# Swap by swap: a minibinder against a type I restriction modification specificity protein

The target was a type I restriction modification DNA specificity domain-containing protein from Bacillota.

Target sequence: MSRYKLGDISEIQSGPFGTQLHKDEYVSEGIPMLNSKNIGNGVIVEDSLDFVPESVCARLPRYILKEGDILFGRAGTIERHTYVDSKYDGCFQGTNCIRIRCKNKQKSLYISYYLWLSELKVKIENVAGGSIQSYITTDLLKDIEIEIPDDYEKQANFFLLIDEKIRNNNQINDNLAA

Starting minibinder: SEEEEEEEKEIEELKKELIEMYSELVPESVPEVKPGLELFNKKGLEMIVKYLEQQLEPFRKKKKKQ

A model of the two together, with the target as the first chain:
């Protein structure tokens, strides 16, 4: 069993600022952009998916997602996060999510599941219109302590196998209900 | 020791709970789940419980509506 701070074993990055990527640069078809609304509980949700052209990826290559990345919702449903599997390799990181990229990619699937145990600290901020919002920040994520067992690959493979079957059963049930 | 016996009881209770949760989500995979849970210590089993609570929430809402 090894103990780490998440920030010591990963690169943690906020999405692009609004000055780097304006909403008028979005396109109807192109490279999918994954944002907070697309981050479910261990899954990518493709409802209301936004797209950016390849020129945005060329200008802002640091926001190109890779298989093995972990995406966290920044606001609203702040504990939601998911592993980025091969289907979403090459997609673009949206403005309202945080990307965790583990230095050791083989540990990232396990770390994605481990993060459900974490007690997330938040920053509280009042916004225009009188609402109160809570945010998770890159600094807060960096301080999370991770315990990694020696057999983490076997544990991660157990999750991966069973999760695939859960998703297939949910798909079948949704189709029958339609 | 008494502490080891209590932890073993807690582990078995967690495994029972997990088998019930997996039976609800993936009944066809329970034969694979049972030996797979032996990979985890108590903390690992607690991790799985918390994760599955998130997966089960929408499942249980659909069943209650029916």
């Amino acid at each position: 069993m090894s103990r780490y701070k998440l920030g010591d074993i990963s690169e943690i990055q906020s999405g692009p600022f609004g000055t780097q990527l304006h909403k008028d640069e979005y396109v109807s078809e192109g490279i999918p952009m994954l944002n907070s609304k697309n981050i479910g509980n261990g899954v990518i949700v493709e409802d209301s998916l936004d797209f950016v052209p390849e020129s945005v990826c060329a200008r802002l290559p640091r926001y190109i997602l890779k298989e093995g990345d972990i995406l966290f919702g920044r606001a609203g449903t702040i504990e939601r996060h998911t592993y980025v599997d091969s289907k979403y390799d090459g997609c673009f990181q949206g403005t309202n999510c945080i990307r965790i990229r583990c230095k050791n990619k083989q540990k990232s699937l396990y770390i994605s599941y481990y993060l459900w145990l974490s007690e997330l600290k938040v920053k509280i901020e009042n916004v225009a219109g009188g609402s109160i919002q809570s945010y998770i920040t890159t600094d807060l994520l960096k301080d999370i302590e991770i315990e990694i067992p020696d057999d983490y690959e076997k544990q991660a493979n157990f999750f991966l196998l069973i999760d695939e079957k859960i998703r297939n059963n949910n798909q079948i049930n949704d189709n029958l209900a339609a | 020791s008494e502490e080891e016996e209590e932890e073993e009881k807690e582990i078995e209770e967690l495994k029972k709970e997990l088998i019930e949760m997996y039976s609800e989500l993936v009944p066809e995979s329970v034969p694979e789940v049972k030996p797979g849970l032996e990979l985890f210590n108590k903390k690992g089993l607690e991790m799985i419980v918390k994760y599955l609570e998130q997966q089960l929430e929408p499942f249980r809402k659909k069943k209650k509506k029916q």

Every structure and binding effect described here was computed, not measured.

## L39D and K43H

Swapping in L39D and K43H left the binder's predicted hold on the target about as it was. L39, in helix 2, had rested against target K154 and Q155, whereas D39 gave up Q155 and formed a salt bridge with K154. In helix 3, H43 lost the lysine's bridge to target E147. Gain and loss may have cancelled, and the starting design remained the incumbent.

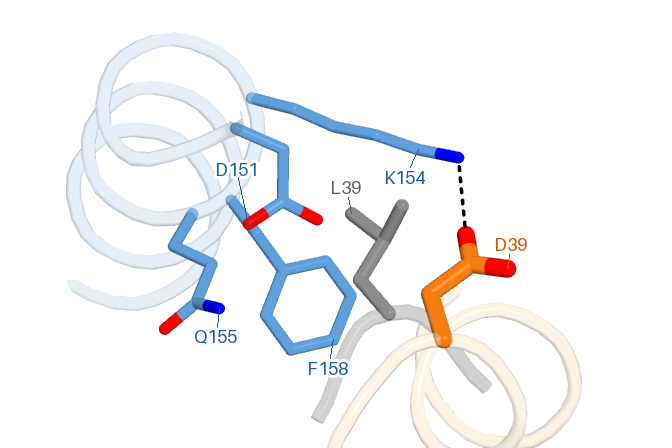
L39D, with the old side chain in gray, the new one in orange, and target D151, K154, Q155 and F158 in blue. Throughout, dashed lines are the polar contacts of just the one model drawn; the discussion ignores those that don't recur across predictions.

## Q55K

With Q55K in helix 3, the binder's computed affinity held steady. The lysine kept the glutamine's hydrogen bond to the backbone of target N41 and leaned on target I166 as well. That extra contact brought no clear benefit, so the swap was not kept.

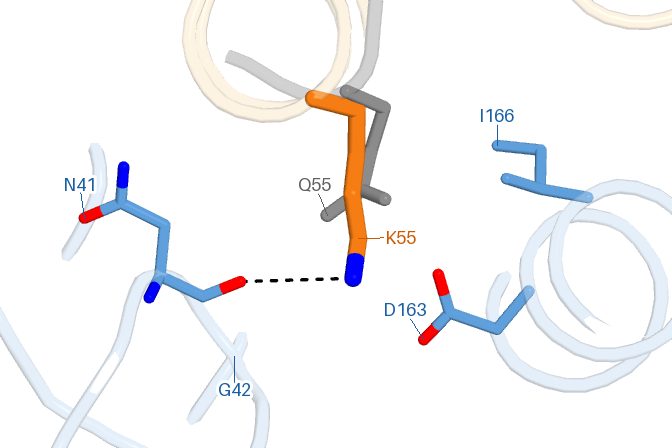
Q55K beside target N41, G42, D163 and I166.

## Y51R

Basically, Y51R pushed predicted binding upward. The helix 3 tyrosine had lain against target Y113 and W116 and hydrogen-bonded to D163. Arginine kept both aromatic neighbours, made a salt bridge with D163 and added a hydrogen bond to the backbone of target G42. Its long stem and charged tip probably suited a spot where aromatic rings bordered an acid. This candidate became the incumbent.

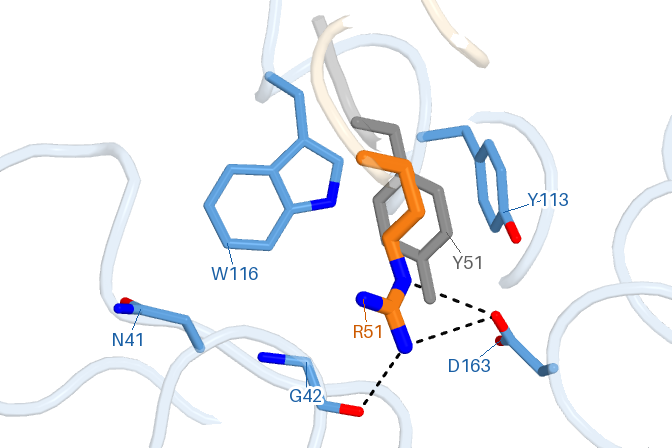
Y51R among target N41, G42, Y113, W116 and D163.

## S29K, F40Y, K50M and Q55T

Together, S29K, F40Y, K50M and Q55T left the modelled grip far looser than the incumbent's. Beforehand, binder S29 had touched target K165, F40 had nestled against Q155, F158 and F159, and K50 and Q55 had supplied hydrogen bonds. The candidate could not be placed reliably on the target, so there were no new contacts to interpret and no single swap to blame.

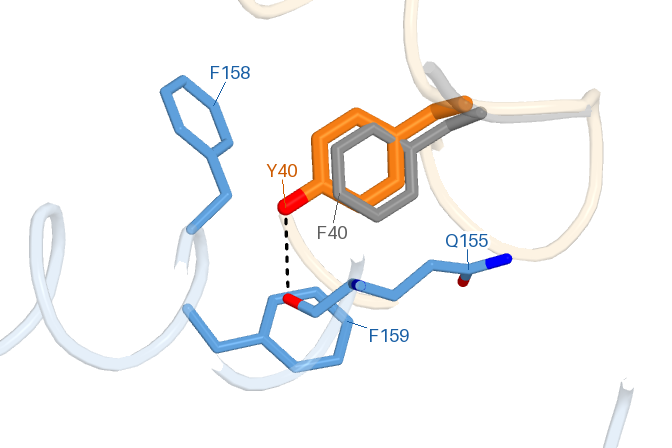
F40Y with target Q155, F158 and F159.

## Q54T and F59V

When the binder carried Q54T and F59V, both in helix 3, its expected affinity stayed level. T54 lay against target N41 and W116 as the glutamine had, adding a backbone hydrogen bond with that N41. F59 had only grazed target N170 and N173, so valine presumably had little to lose. Neither swap was kept.

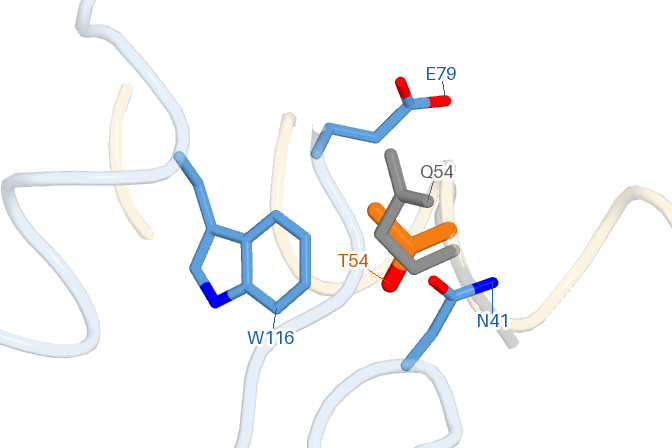
Q54T near target N41, E79 and W116.

## V33F, L39E, G44Y and F59M

The set V33F, L39E, G44Y and F59M drove computed binding downward. F33 reached target I162 as well as F158, E39 traded contact with Q155 for a salt bridge to K154, and Y44 found Y110 and P149. M59 made no lasting contact, and binder K50 lost its hydrogen bond to target S118. The contacts mostly looked like gains and did not explain the decline.

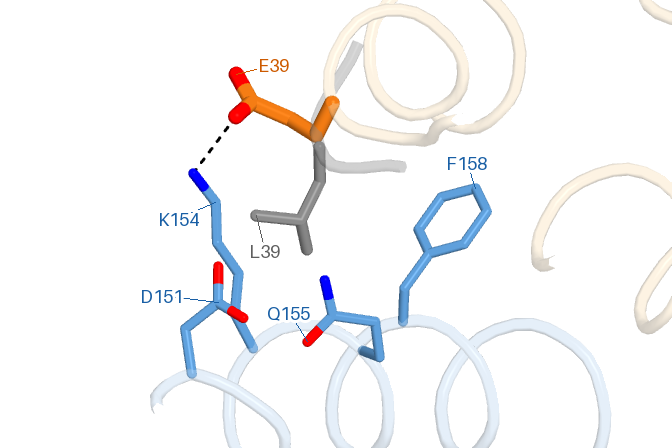
L39E alongside target D151, K154, Q155 and F158.

## I48K and K62R

I48K with K62R made the predicted hold much looser. I48, in helix 3, had sat against the greasy target residues F158, F159 and I162. Lysine lost I162 and brought a charge to that patch, probably at a steep cost in shedding water. R62 kept the salt bridge to target D174 and added contact with N170, making I48K the likelier culprit.

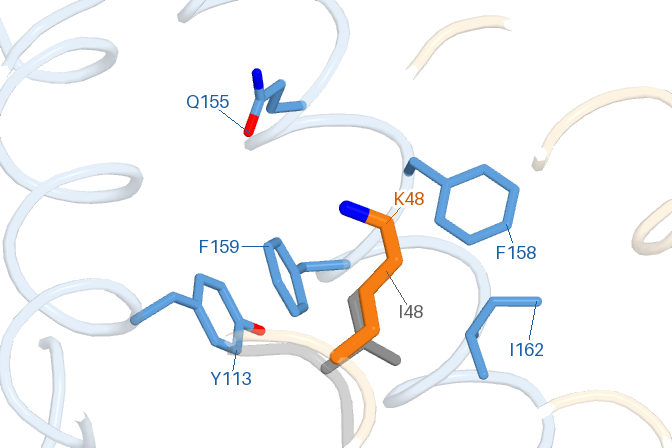
I48K amid target Y113, Q155, F158, F159 and I162.

## K50G

Once the binder carried K50G, its modelled affinity fell. K50 had lain along target W116 and hydrogen-bonded to S118, and glycine hardly reached either. Losing those contacts was a plausible cause, and glycine's flexibility may also have weakened helix 3.

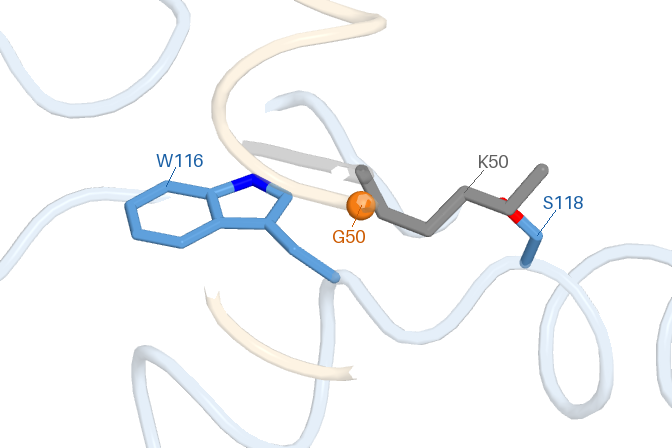
K50G next to target W116 and S118.

## G36I and Q66L

G36I plus Q66L sent predicted binding sharply downward. G36, in helix 2, had just brushed target F158, while I36 pressed on I162, and binder V33 and L37 both came away from F158. At the binder's tail, L66 lost the glutamine's contact with target A177. Added bulk at 36 may have displaced helix 2, though the swaps were not tested separately.

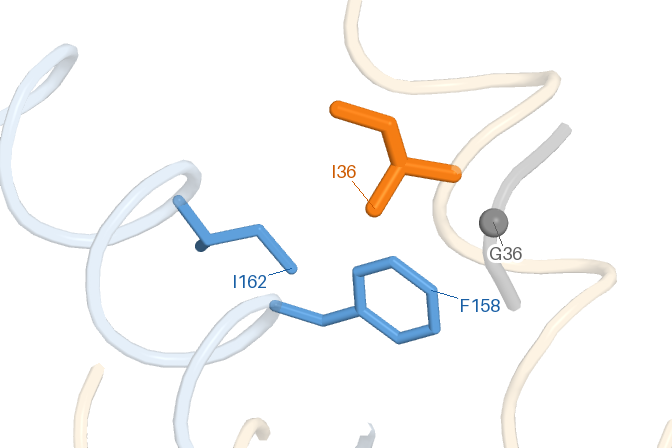
G36I facing target F158 and I162.

## E32R

E32R left the computed grip looser than the incumbent's. The helix 2 glutamate had formed a salt bridge with target K165, and arginine put a positive charge beside that lysine instead. Turning attraction into repulsion was the simplest explanation, although binder S29 and V33 also lost some packing.

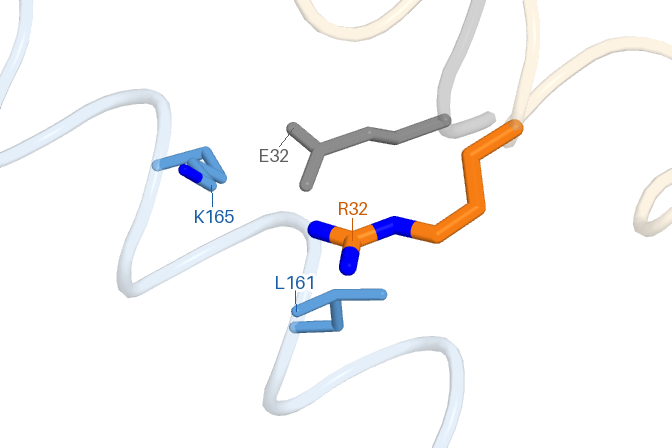
E32R by target L161 and K165.

## E32D and K43I

With E32D and K43I, the binder's expected affinity dropped steeply. E32 had paired with target K165, while K43 had bridged to E119 and E147 and touched L117. No trustworthy bound arrangement emerged for this candidate. Aspartate's shorter reach and isoleucine's lack of charge could each have mattered, but their shares were unknown.

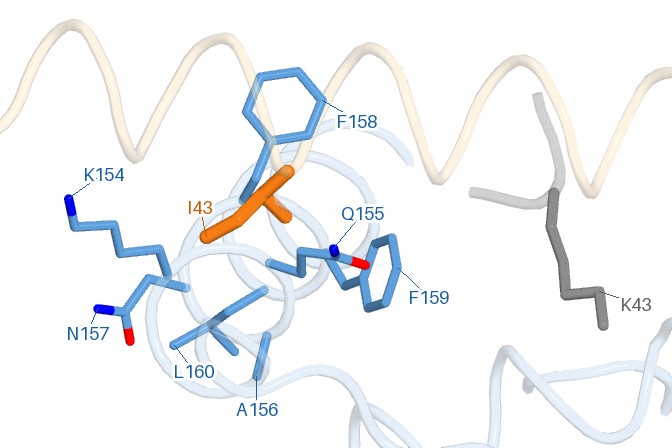
K43I, with the variant laid onto the earlier design's pose and target residues K154 through L160 drawn.

## I48Y

Put simply, I48Y pushed modelled binding far down. Tyrosine retained target F159 and I162 but lost F158, and binder V26, L37 and L39 each shed a contact. The large ring with its polar hydroxyl probably fitted poorly where isoleucine had sat. Along with the lysine candidate, this suggested a need for a compact, nonpolar side chain at 48.

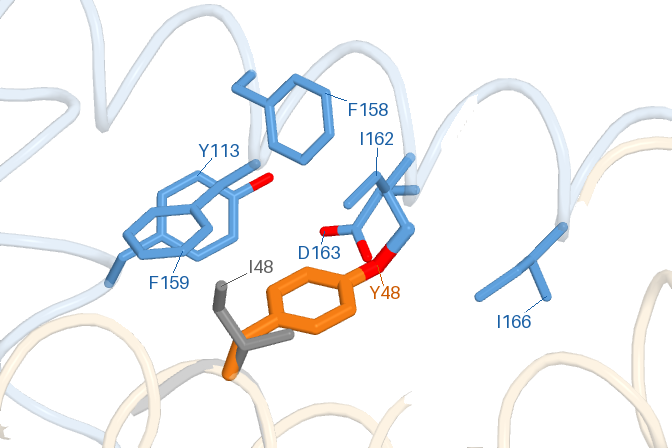
I48Y among target Y113, F158, F159, I162, D163 and I166.

## V26F, E28L, M47W and R51K

Combining V26F, E28L, M47W and R51K loosened the predicted hold greatly. M47, in helix 3, had fitted among target Y110, Y113, Y114, L117 and F159, whereas W47 met only W116. K51 kept the bridge to target D163 but exchanged G42, Y113 and W116 for I166. F26 lost target I166, and position 28 hardly engaged either way. Disruption around the target's aromatic cluster seemed the likeliest cause, though no swap was isolated.

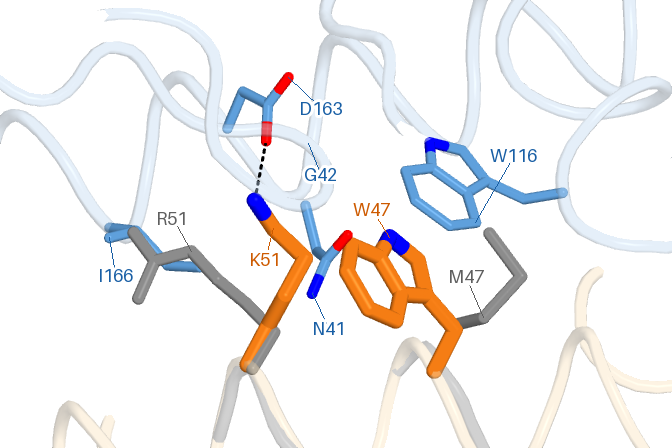
M47W and R51K, with the old binder laid onto the new pose, near target N41, G42, W116, D163 and I166.

## K62R

Carrying K62R alone, the binder showed about the same computed affinity, and the incumbent stayed. Arginine simply took over the salt bridge from the end of helix 3 to target D174. That pointed more firmly to I48K as the source of the earlier pair's large loss.

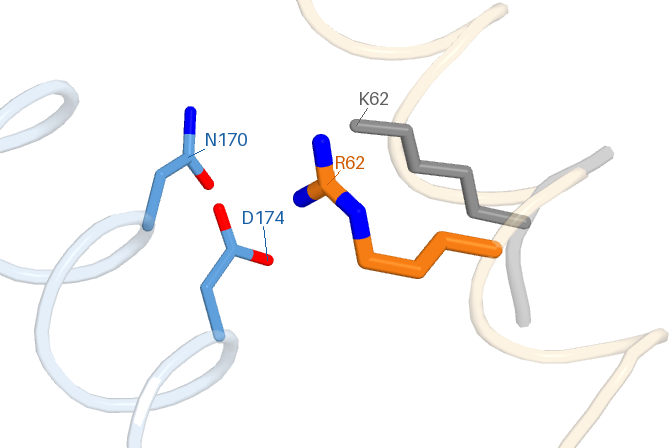
K62R with target N170 and D174.

## K62H

K62H moved predicted binding essentially nowhere and was not kept. Histidine gave up the salt bridge and only skimmed target D174. The bridge therefore seemed to contribute little, as is common for charge pairs exposed to water.

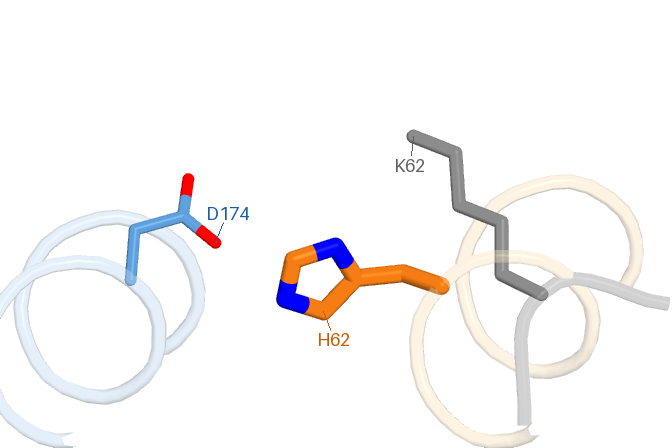
K62H opposite target D174.

## L39E, N41P, Q55A and L56V

The binder swaps L39E, N41P, Q55A and L56V left the modelled grip tighter, and all passed into the new incumbent. In the binder's loop, P41 gained a contact with target Q155 that the asparagine had lacked. A55 touched target L176 in place of the glutamine's contacts with target N41, I166 and N170. E39 lost the leucine's packing, and position 56 stayed off the target.

Elsewhere, binder V33 reached target L161 and I48 reached Y113. Proline may have stiffened the loop, or alanine let the helices settle differently, but the credit belonged to the set.

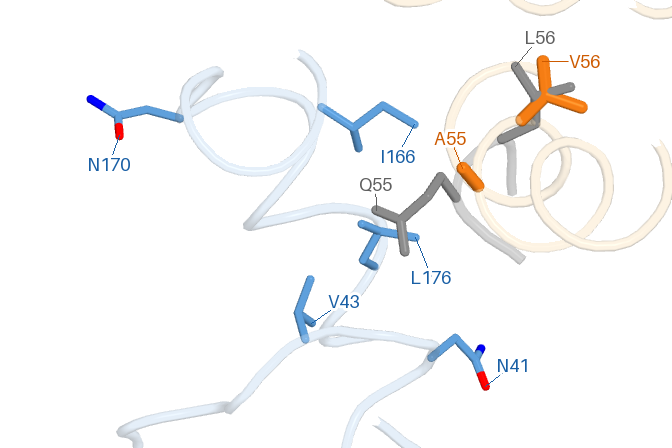
Q55A and L56V near target N41, V43, I166, N170 and L176.

## K43A

With K43A, expected affinity held steady, and the incumbent kept its lysine. By this stage K43 was only grazing target L117, E119 and E147, so trimming it to an alanine with no stable contact apparently removed little.

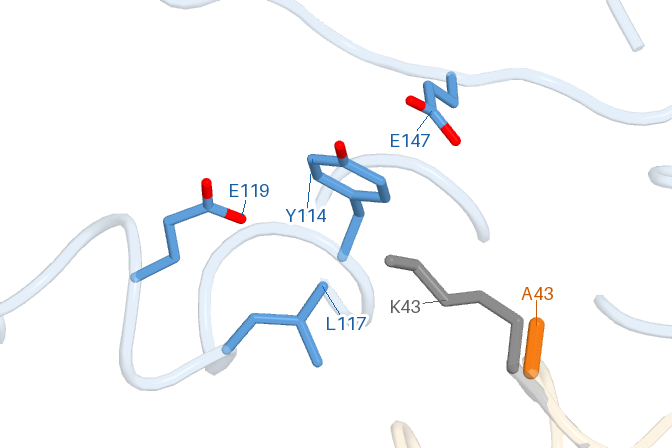
K43A beside target Y114, L117, E119 and E147.

## S29A and F40M

S29A and F40M together pushed predicted binding upward, and both were kept. A29 touched target K165 as serine had, and M40, in the loop, covered the same Q155, F158 and F159 as phenylalanine. Binder L25 regained a backbone hydrogen bond with target N169. Alanine may have steadied helix 2, or flexible methionine fitted more snugly, but such similar contacts did not settle the cause.

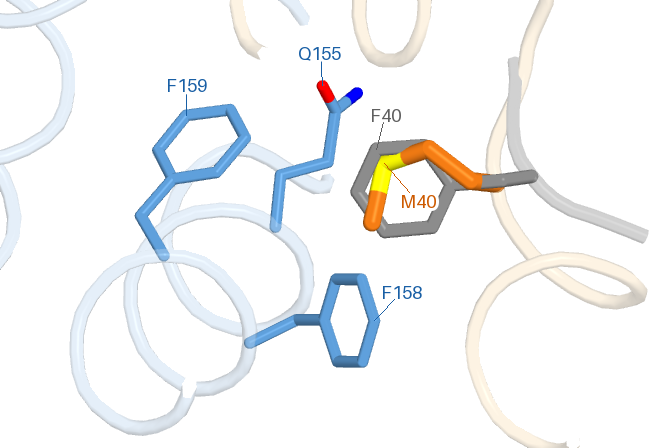
F40M against target Q155, F158 and F159.

## The final design and what the predictions favored

The best design carried S29A, L39E, F40M, N41P, Y51R, Q55A and L56V. It was predicted to bind far better than the start, with a confidently modelled interface.

Final sequence: SEEEEEEEKEIEELKKELIEMYSELVPEAVPEVKPGLEEMPKKGLEMIVKRLEQAVEPFRKKKKKQ

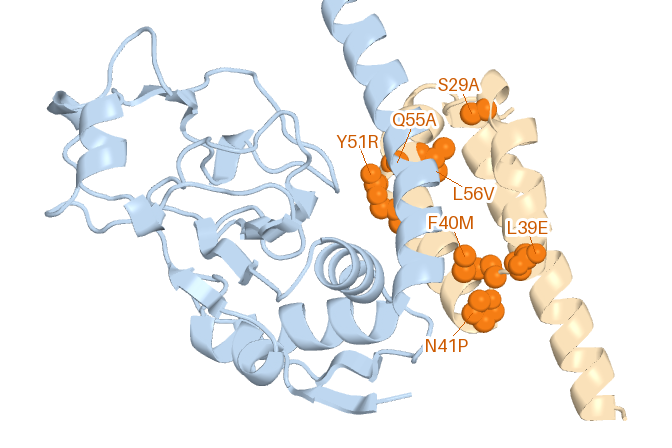
The whole final complex, with the target in pale blue, the binder in pale orange and side chains that differ from the start as orange spheres.

The predictions favored a nonpolar binder face over target F158, F159, I162 and I166, supplied by Y22, V26, V33, L37, M40 and I48, with flexible M47 tucked among target Y110, Y113 and Y114. Fit appeared to matter more than bulk. Tyrosine at 48 was very costly by itself, and candidates with lysine at 48 or larger residues at 33, 36 or 47 also lost ground, though always alongside other swaps.

Around that face, the predictions favored arginine at 51 to span target Y113, W116 and D163, glutamate at 32 opposite K165, and lysine at 50 along W116 and S118. Binder position 62 was tolerant, as was 43 in the later design. E39, P41, A55 and V56 were favored as one group, and A29 and M40 as another. The main things to avoid were crowding or charging the nonpolar face, stripping the side chain from position 50, and putting a positive charge at 32 beside target K165.